# Substitutions in a nanobody designed against a DUF6504 protein

The starting design was a 126-residue nanobody modelled against a DUF6504 domain-containing protein from Actinomycetota. All structures and binding effects described here were computed, and none is an experimental finding.

Target sequence: MVTLIEEPVDVSAVFRGGRLRPTAFLWRGRRYDIRRVLGTYRLLKGRYLELHYSVMSDNPEVYELRFSTEGMSWSLVRVHSEG

Starting nanobody: DVQLVESGGGLVQAGGSLRLSCAASGFTFSDYPMYWGRQAPGKGREWVSGISWSGKFTAYASSVKGRFTISRDNAKNTLYLQMNNLKPEDTALYYCVKIDFDESTKYSKEDAIFYWGQGTQVTVSS

Predicted starting complex, target first:
């Protein structure tokens, strides 16, 4: 099951191996520590870059985070649930 | 060749202020978002702040929001970090950071790569 969210979130991130890696995000008043980054991709939309991260916290759900250089902001795009 | 040269670091008392600068060359500075990162002794490189190519939008790590201000001057190819109300925890080597991406490729599964300057040391004493 995929749930579209499209909400701004606060993200903590580090640079690891020359790459940006989210380490935690705050969503609807809850902190989600990122335990694993499952995948990444990037999109170029016009002159703006989007960096996408599929991540897991302490539950089985997969969260897709996006950093957009258009607004210099992080968003939670969607949540993938087992069902 | 991409070059990023940071300056403005130093020793400062807690509660004090510093302004960091980064002189950029070897690329069209005004086409790229820019970032500040930092590395405290014994720790990994933390993302601190970012700014859009035009300077219109900014982002901050929660640990520095309200105290640090990122800015840029595209006419001078220079990135800035104004740091106020400094704390001992802000002691770190601060880096100017540029994202690398290929404008001809709209989609890629590969991570973006970031280029780094040499850093400028900020030491905050109690």
């Amino acid at each position: 099951m995929v749930t579209l969210i499209e909400e701004p979130v606060d993200v903590s991130a580090v640079f690891r191996g020359g790459r940006l890696r989210p380490t935690a995000f705050l969503w609807r008043g809850r902190r989600y520590d990122i335990r694993r980054v499952l995948g990444t991709y990037r999109l170029l939309k016009g002159r703006y870059l989007e960096l996408h991260y599929s991540v897991m916290s302490d539950n089985p759900e997969v969260y897709e985070l996006r950093f957009s250089t258009e607004g210099m902001s992080w968003s939670l795009v969607r949540v993938h649930s087992e069902g | 060749d991409v070059q990023l040269v940071e300056s403005g670091g130093g020793l400062v008392q807690a509660g004090g202020s510093l302004r960091l600068s980064c002189a950029a060359s070897g690329f069209t500075f005004s086409d790229y978002p820019m970032y500040w990162g930092r590395q405290a002794p014994g720790k990994g490189r933390e993302w601190v702040s970012g700014i859009s190519w035009s300077g219109k939008f900014t982002a901050y790590a929660s640990s520095v929001k309200g105290r640090f201000t990122i800015s840029r001057d595209n006419a001078k190819n220079t990135l800035y970090l104004q740091m106020n109300n400094l704390k001992p925890e802000d002691t770190a080597l601060y880096y100017c950071v540029k994202i690398d991406f290929d404008e001809s490729t709209k989609y890629s599964k590969e991570d973006a790569i970031f280029y780094w300057g040499q850093g400028t040391q900020v030491t905050v004493s109690s």

Numbering is sequential along each chain and follows no antibody scheme.

The nanobody's CDR3 lay along the target's strands, with Lys106 and Ser108 making backbone hydrogen bonds to target Leu44 and Arg42. In the same loop, Asp111 formed a salt bridge with target Arg21, and Phe114 sat against target Phe15, Arg19 and Leu20. CDR1 and CDR2 covered target Arg47, Tyr48 and the stretch from Phe67 to Met72, while framework residues gathered around target Phe15.

## 1. P33Y

P33Y, in CDR1, came out behind the starting design in the prediction. The binder's Pro33 had rested on target Thr69, but the tyrosine mutant could not be placed reliably on the target. A large ring may not have fitted where the compact proline sat.

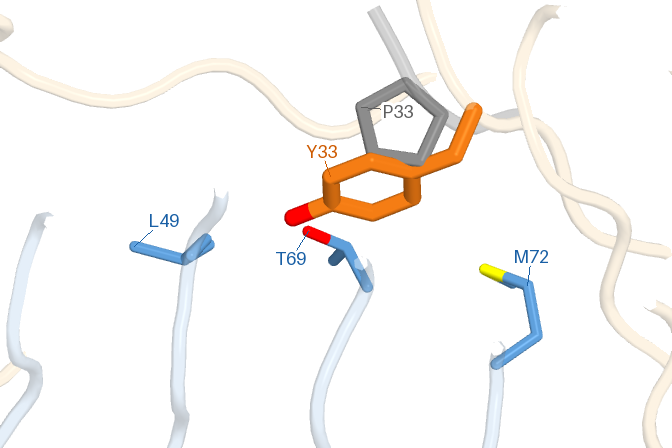
P33Y near target Leu49, Thr69 and Met72, with the old side chain gray, the new one orange and target residues blue. These views use one predicted model apiece and draw its polar contacts as dashes; a bond that most other predictions lack is treated as absent in the text.

## 2. K106W

With K106W in CDR3, computed binding went down sharply. The binder's Lys106 had paired its backbone with target Leu44, and the mutant had no dependable binding mode. Tryptophan has the same backbone groups, so the trouble probably lay in accommodating its bulky ring.

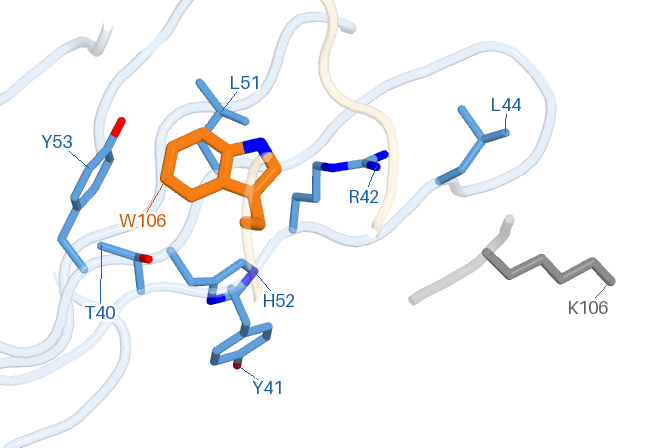
K106W laid onto the earlier design's pose, near target Arg42, Leu44 and Leu51.

## 3. Y107N

Y107N made a much poorer predicted binder. The binder's Tyr107 had lain against target Tyr41 and Leu43, and with asparagine the placement of the nanobody became uncertain. A short polar amide presumably could not replace a broad ring on this aromatic and aliphatic patch.

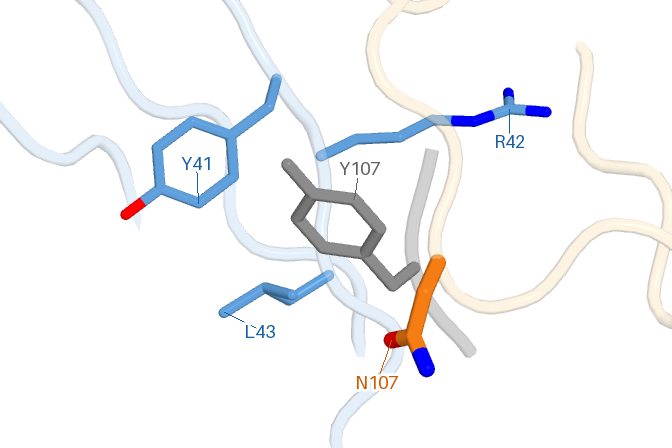
Y107N beside target Tyr41, Arg42 and Leu43.

## 4. I51R and D111Y

Together, I51R in CDR2 and D111Y in CDR3 were predicted to destabilize the complex severely. The binder's Ile51 had only grazed target Met72, whereas Asp111 had contacted target Arg19 and Thr40 and paired with Arg21. No trustworthy pose emerged, so the new charge at 51 and the ring at 111 both remained suspects.

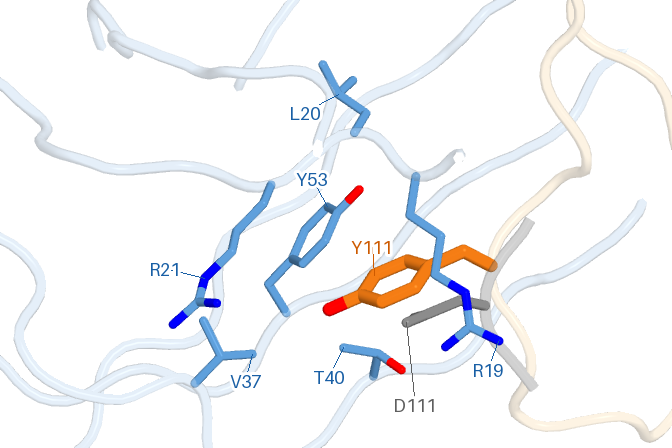
D111Y near target Arg19, Arg21, Thr40 and Tyr53.

## 5. Y35N and D111E

Predicted affinity was essentially unchanged by Y35N with D111E, and the starting design remained the running best. In CDR1, Asn35 gave up the tyrosine's packing on target Phe67 and Met72, keeping only a faint touch on the latter. The binder's longer Glu111 formed salt bridges with target Arg19 as well as Arg21. A loss and a gain may have cancelled, or neither may have mattered much.

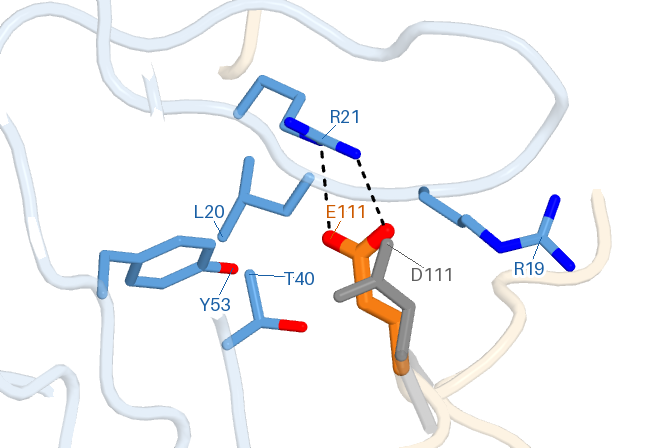
D111E near target Arg19, Arg21 and Thr40.

## 6. T105I and D111Q

T105I with D111Q came out ahead in the prediction and became the running best. Binder position 105 only brushed target Arg42 and Leu44, before and after. Gln111 gave up the salt bridge to target Arg21 but kept the contacts with Arg19 and Thr40, reached Leu51 and Tyr53, and hydrogen-bonded to the backbone of Tyr41 and His52.

An amide can donate hydrogen bonds as well as accept them, and is less costly to bury than a carboxylate. That made glutamine the likelier source of the gain, though the two substitutions were not tested separately.

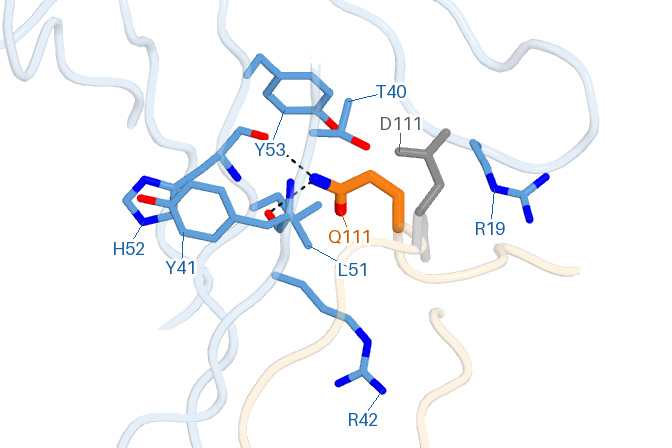
D111Q among target Arg19, Thr40, Tyr41, Leu51, His52 and Tyr53.

## 7. S108E and F114I

Computed binding went down when S108E and F114I were added to the running best. The binder's Ser108 had packed on target Arg42 and paired with its backbone, but Glu108 merely skimmed Thr40. Ile114 still touched target Phe15 and Arg19, yet lost Leu20, Leu51 and the backbone hydrogen bond to Gly18. CDR3 seemed to have loosened at both sites, and either could have accounted for the drop.

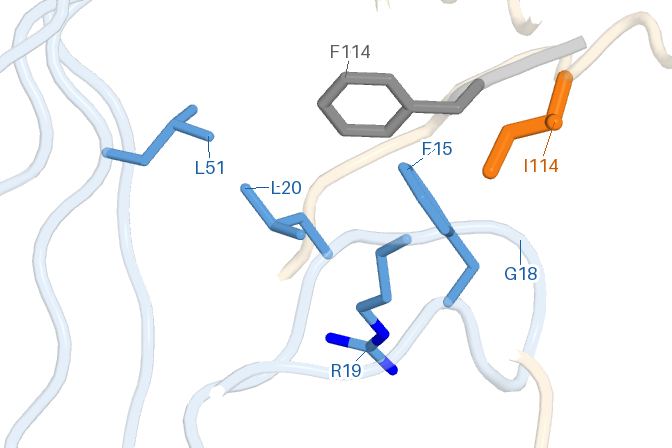
F114I near target Phe15, Gly18, Arg19, Leu20 and Leu51.

## 8. K109T and Q111E

The mutant carrying K109T and Q111E was a poorer predicted binder than the running best. The binder's Thr109 preserved the lysine's backbone hydrogen bond to target Thr40. Glu111 formed salt bridges with target Arg19 and Arg21 but lost Leu51, Tyr53 and the hydrogen bonds to Tyr41 and His52. Exposed charge pairs may have been worth less than the amide's more enclosed fit, although a cost from K109T could not be excluded.

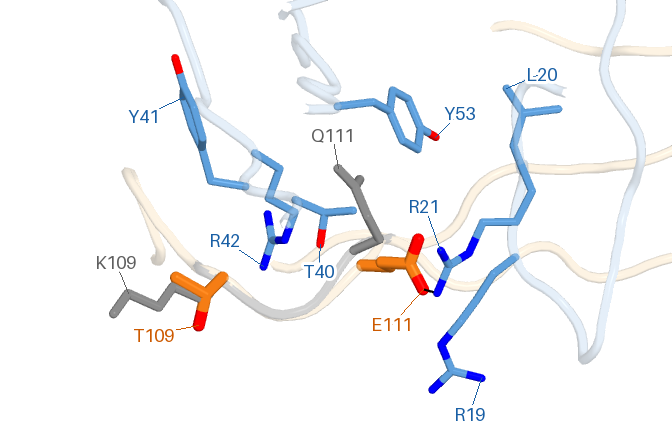
Q111E and K109T near target Arg19, Arg21, Thr40 and Tyr41.

## 9. A112P

A112P was predicted to stabilize the complex and was carried forward with T105I and D111Q. The binder's Ala112 had made only glancing contacts, whereas proline settled against target Arg42 and Leu51. Next door, Gln111 gained a backbone hydrogen bond to target Arg19, and Ile113 came to rest on Gly18. Proline adds nonpolar surface and restricts the backbone, so it may have both filled a gap and held CDR3 in a suitable shape.

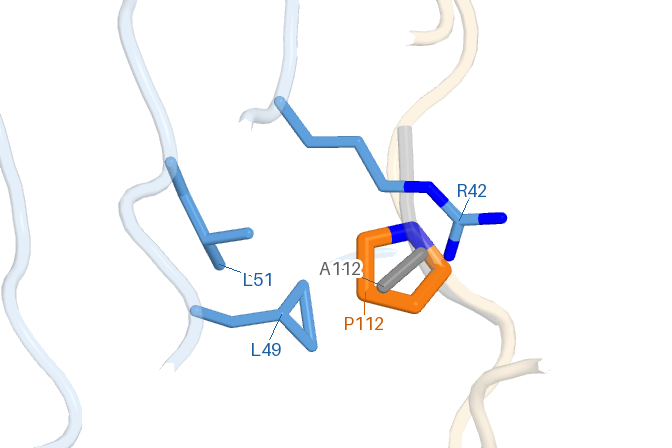
A112P against target Arg42, Leu49 and Leu51.

## 10. G50W and F101Y

Predicted affinity was higher with G50W and F101Y, and both joined the running best. In CDR2, Gly50 had scarcely reached target Met72, while Trp50 spread over Tyr48, Glu70 and Gly71 and hydrogen-bonded to the backbone of Thr69. In CDR3, Tyr101 kept the phenylalanine's packing on target Leu44 and Leu49 and added a hydrogen bond to the backbone of Arg47.

The surroundings shifted too. The binder's Tyr35 left target Phe67 and bonded to the backbone of Gly71, while its Asp31 lost a salt bridge to target Arg47. Each new ring offered a donor alongside its packing surface, so either or both could have helped.

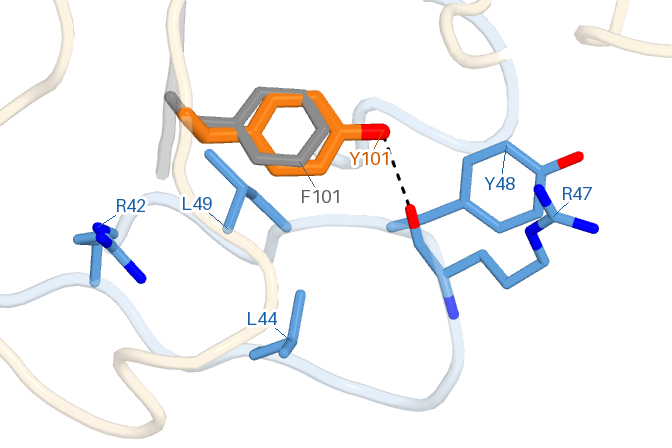
F101Y near target Leu44, Arg47 and Leu49.

## 11. S108T and F114W

S108T with F114W left computed binding about level, and neither was kept. The binder's Thr108 reproduced the serine's packing and backbone pairing with target Arg42. Trp114 retained the phenylalanine's contacts and extended to target Phe67 and Thr69. The site appeared to have room for a larger ring, but the added contact brought this pair no net benefit.

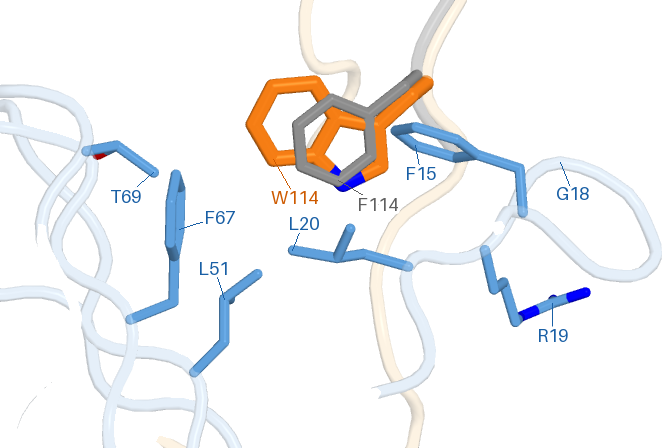
F114W among target Phe15, Leu20, Leu51, Phe67 and Thr69.

## 12. I99Q

I99Q fell far behind the running best in the prediction. The binder's Ile99 had been packing on target Thr69, and glutamine lay against Leu49 instead. The binder also lost the hydrogen bonds from Tyr35 and Tyr101, along with the contact between its Trp53 and target Tyr48. The branched nonpolar side chain may have supported the surrounding aromatics in a way that a flexible amide could not.

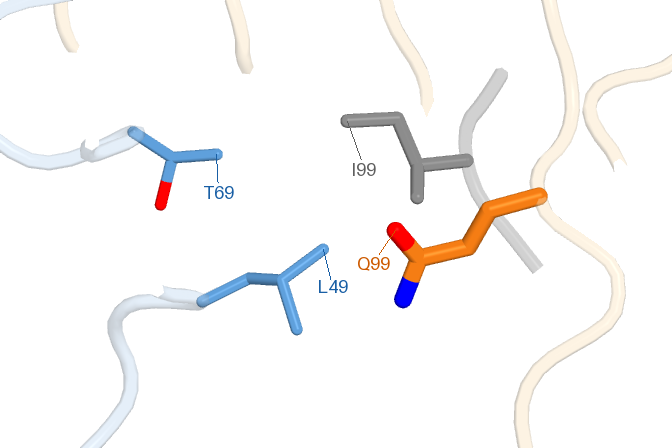
I99Q near target Leu49 and Thr69.

## 13. W53R and Q111E

Combining W53R with Q111E gave a much lower predicted affinity. In CDR2, Trp53 had lain on target Arg47 and Tyr48, but arginine found no lasting partner, perhaps repelled by Arg47. The binder's Glu111 again exchanged the amide's hydrogen bonds for salt bridges to target Arg19 and Arg21. The drop exceeded that of mutant 8, hinting at a cost from W53R, though the backgrounds and accompanying substitutions differed.

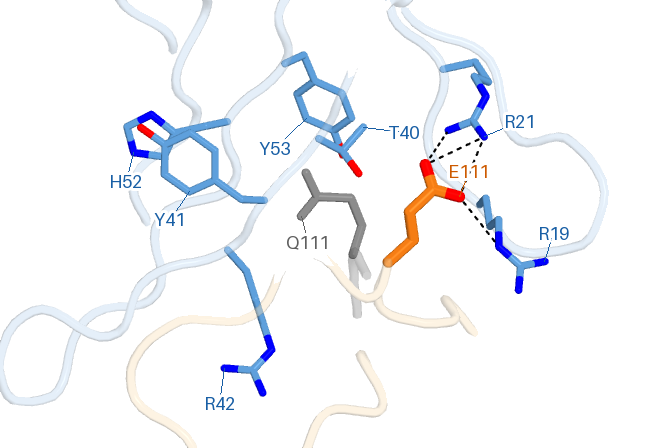
Q111E near target Arg19, Arg21, Tyr41 and His52.

## 14. K106Y

Computed binding went down with K106Y. Like the lysine, the binder's Tyr106 packed on target Leu44 and paired with its backbone, so the local contacts did not explain the result. Farther away, the binder's Tyr35 lost its hydrogen bond to target Gly71. Taken with K106W, this suggested that rings suited the position less well than a slender, charged chain.

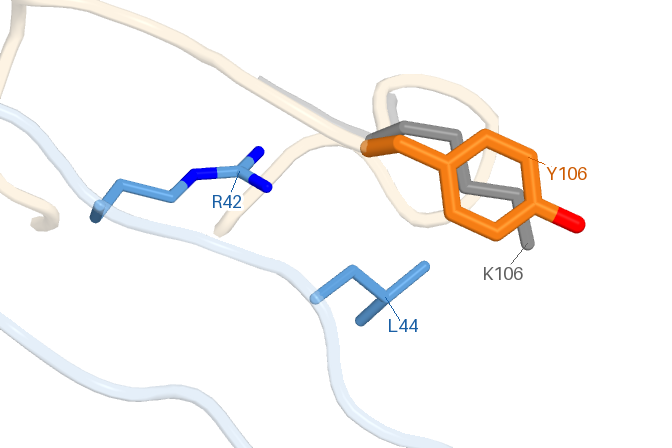
K106Y beside target Arg42 and Leu44.

## 15. S52W and Q111V

S52W with Q111V was predicted to destabilize the complex greatly. The binder's Trp52 reached target Arg47, where serine had only grazed Tyr48, but its Pro33 and Tyr35 lost their holds on target Tyr48 and Gly71. Val111 still packed on target Arg19, Leu51 and Tyr53, yet had no amide to bond with Tyr41 and His52. Crowding in CDR2 and the missing hydrogen bonds were both plausible causes.

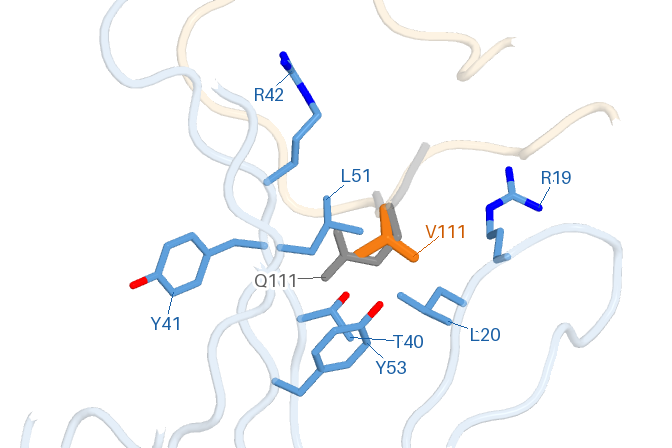
Q111V among target Arg19, Tyr41, Leu51 and Tyr53.

## 16. F114E

Predicted affinity was far lower for F114E. The binder's Phe114 had nestled among target Phe15, Leu20 and Leu51, with its backbone bonded to Gly18. The glutamate mutant had no well-defined position on the target, consistent with the cost of putting a charge into a hydrophobic cluster.

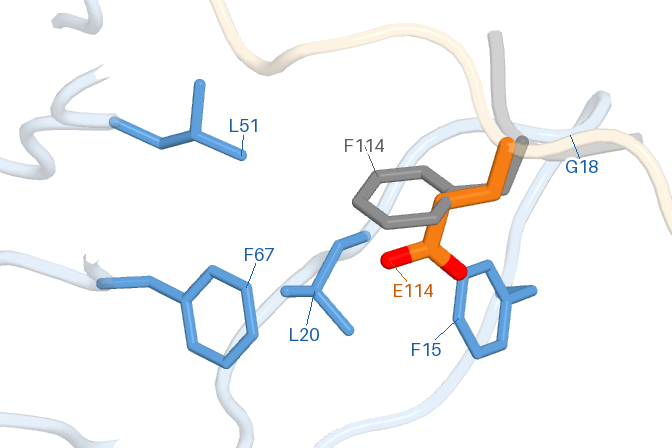
F114E laid onto the earlier design's pose, near target Phe15, Leu20 and Leu51.

## 17. F114S

F114S came out far behind in the prediction, and its docking was likewise uncertain. Serine is uncharged, so charge could not be the whole explanation at this binder position. Its small polar side chain would have left target Phe15, Leu20 and Leu51 largely uncovered.

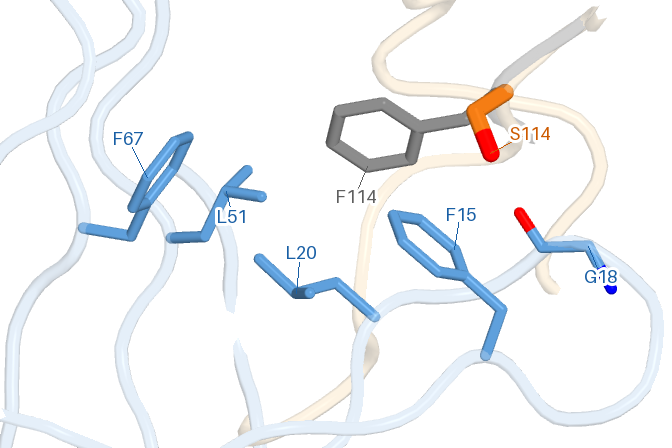
F114S laid onto the earlier design's pose, near target Phe15, Leu20 and Leu51.

## 18. F114G

F114G was a much poorer predicted binder, with no reliable pose. Glycine removed the side chain and would also have made CDR3 more flexible. Alongside the other substitutions at 114, it suggested that the binder needed a large nonpolar group here, and that a backbone able to bond with target Gly18 was not enough.

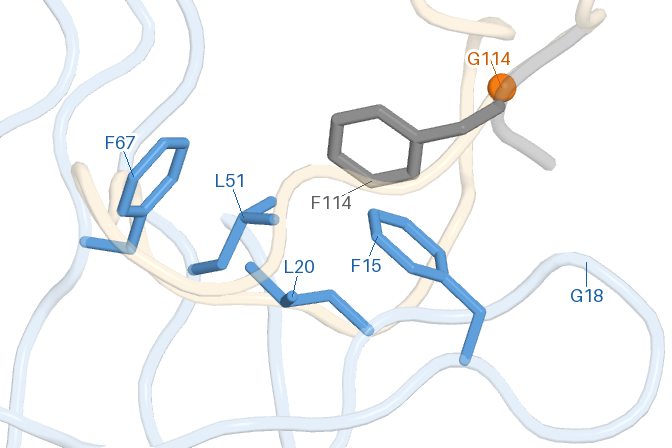
F114G laid onto the earlier design's pose, near target Phe15, Gly18, Leu20 and Leu51.

## The final design

The best design overall was mutant 10, carrying G50W, F101Y, T105I, D111Q and A112P. It was a far better predicted binder than the start, and its interface was modelled with confidence.

Final nanobody: DVQLVESGGGLVQAGGSLRLSCAASGFTFSDYPMYWGRQAPGKGREWVSWISWSGKFTAYASSVKGRFTISRDNAKNTLYLQMNNLKPEDTALYYCVKIDYDESIKYSKEQPIFYWGQGTQVTVSS

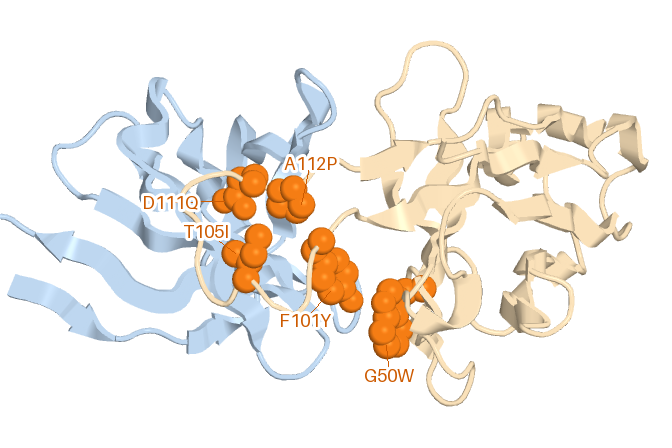
The whole final complex, with the target pale blue, the binder pale orange and side chains that differ from the start as orange spheres.

## What this target wants from a binder

The predictions favor a CDR3 that pairs its backbone with target Arg42 and Leu44 and covers the neighbouring hydrophobic patches. The clearest need is a large aromatic at binder position 114, against target Phe15, Leu20 and Leu51. Single substitutions also support the binder's Tyr107 on target Tyr41 and Leu43, Pro112 against Leu51, Ile99 and Pro33 beside the target's loops, and lysine over a ring at 106.

Evidence from paired substitutions is less certain. It favors glutamine at binder position 111, bonding to the target backbone at Tyr41 and His52, and serine or threonine at 108. It also favors the binder's Trp50, Trp53 and Tyr101 around the target's Arg47 and Thr69 loops, where Trp50 and Tyr101 both pack and make hydrogen bonds.

The modelled results argue against small or charged residues at binder position 114, short or flexible amides in place of Tyr107 or Ile99, and bulky rings at 33 or 106. Although the target displays several arginines, no mutant that introduced an acid came out ahead in the prediction. Close packing and hydrogen bonds to the target's backbone appear to be the better route.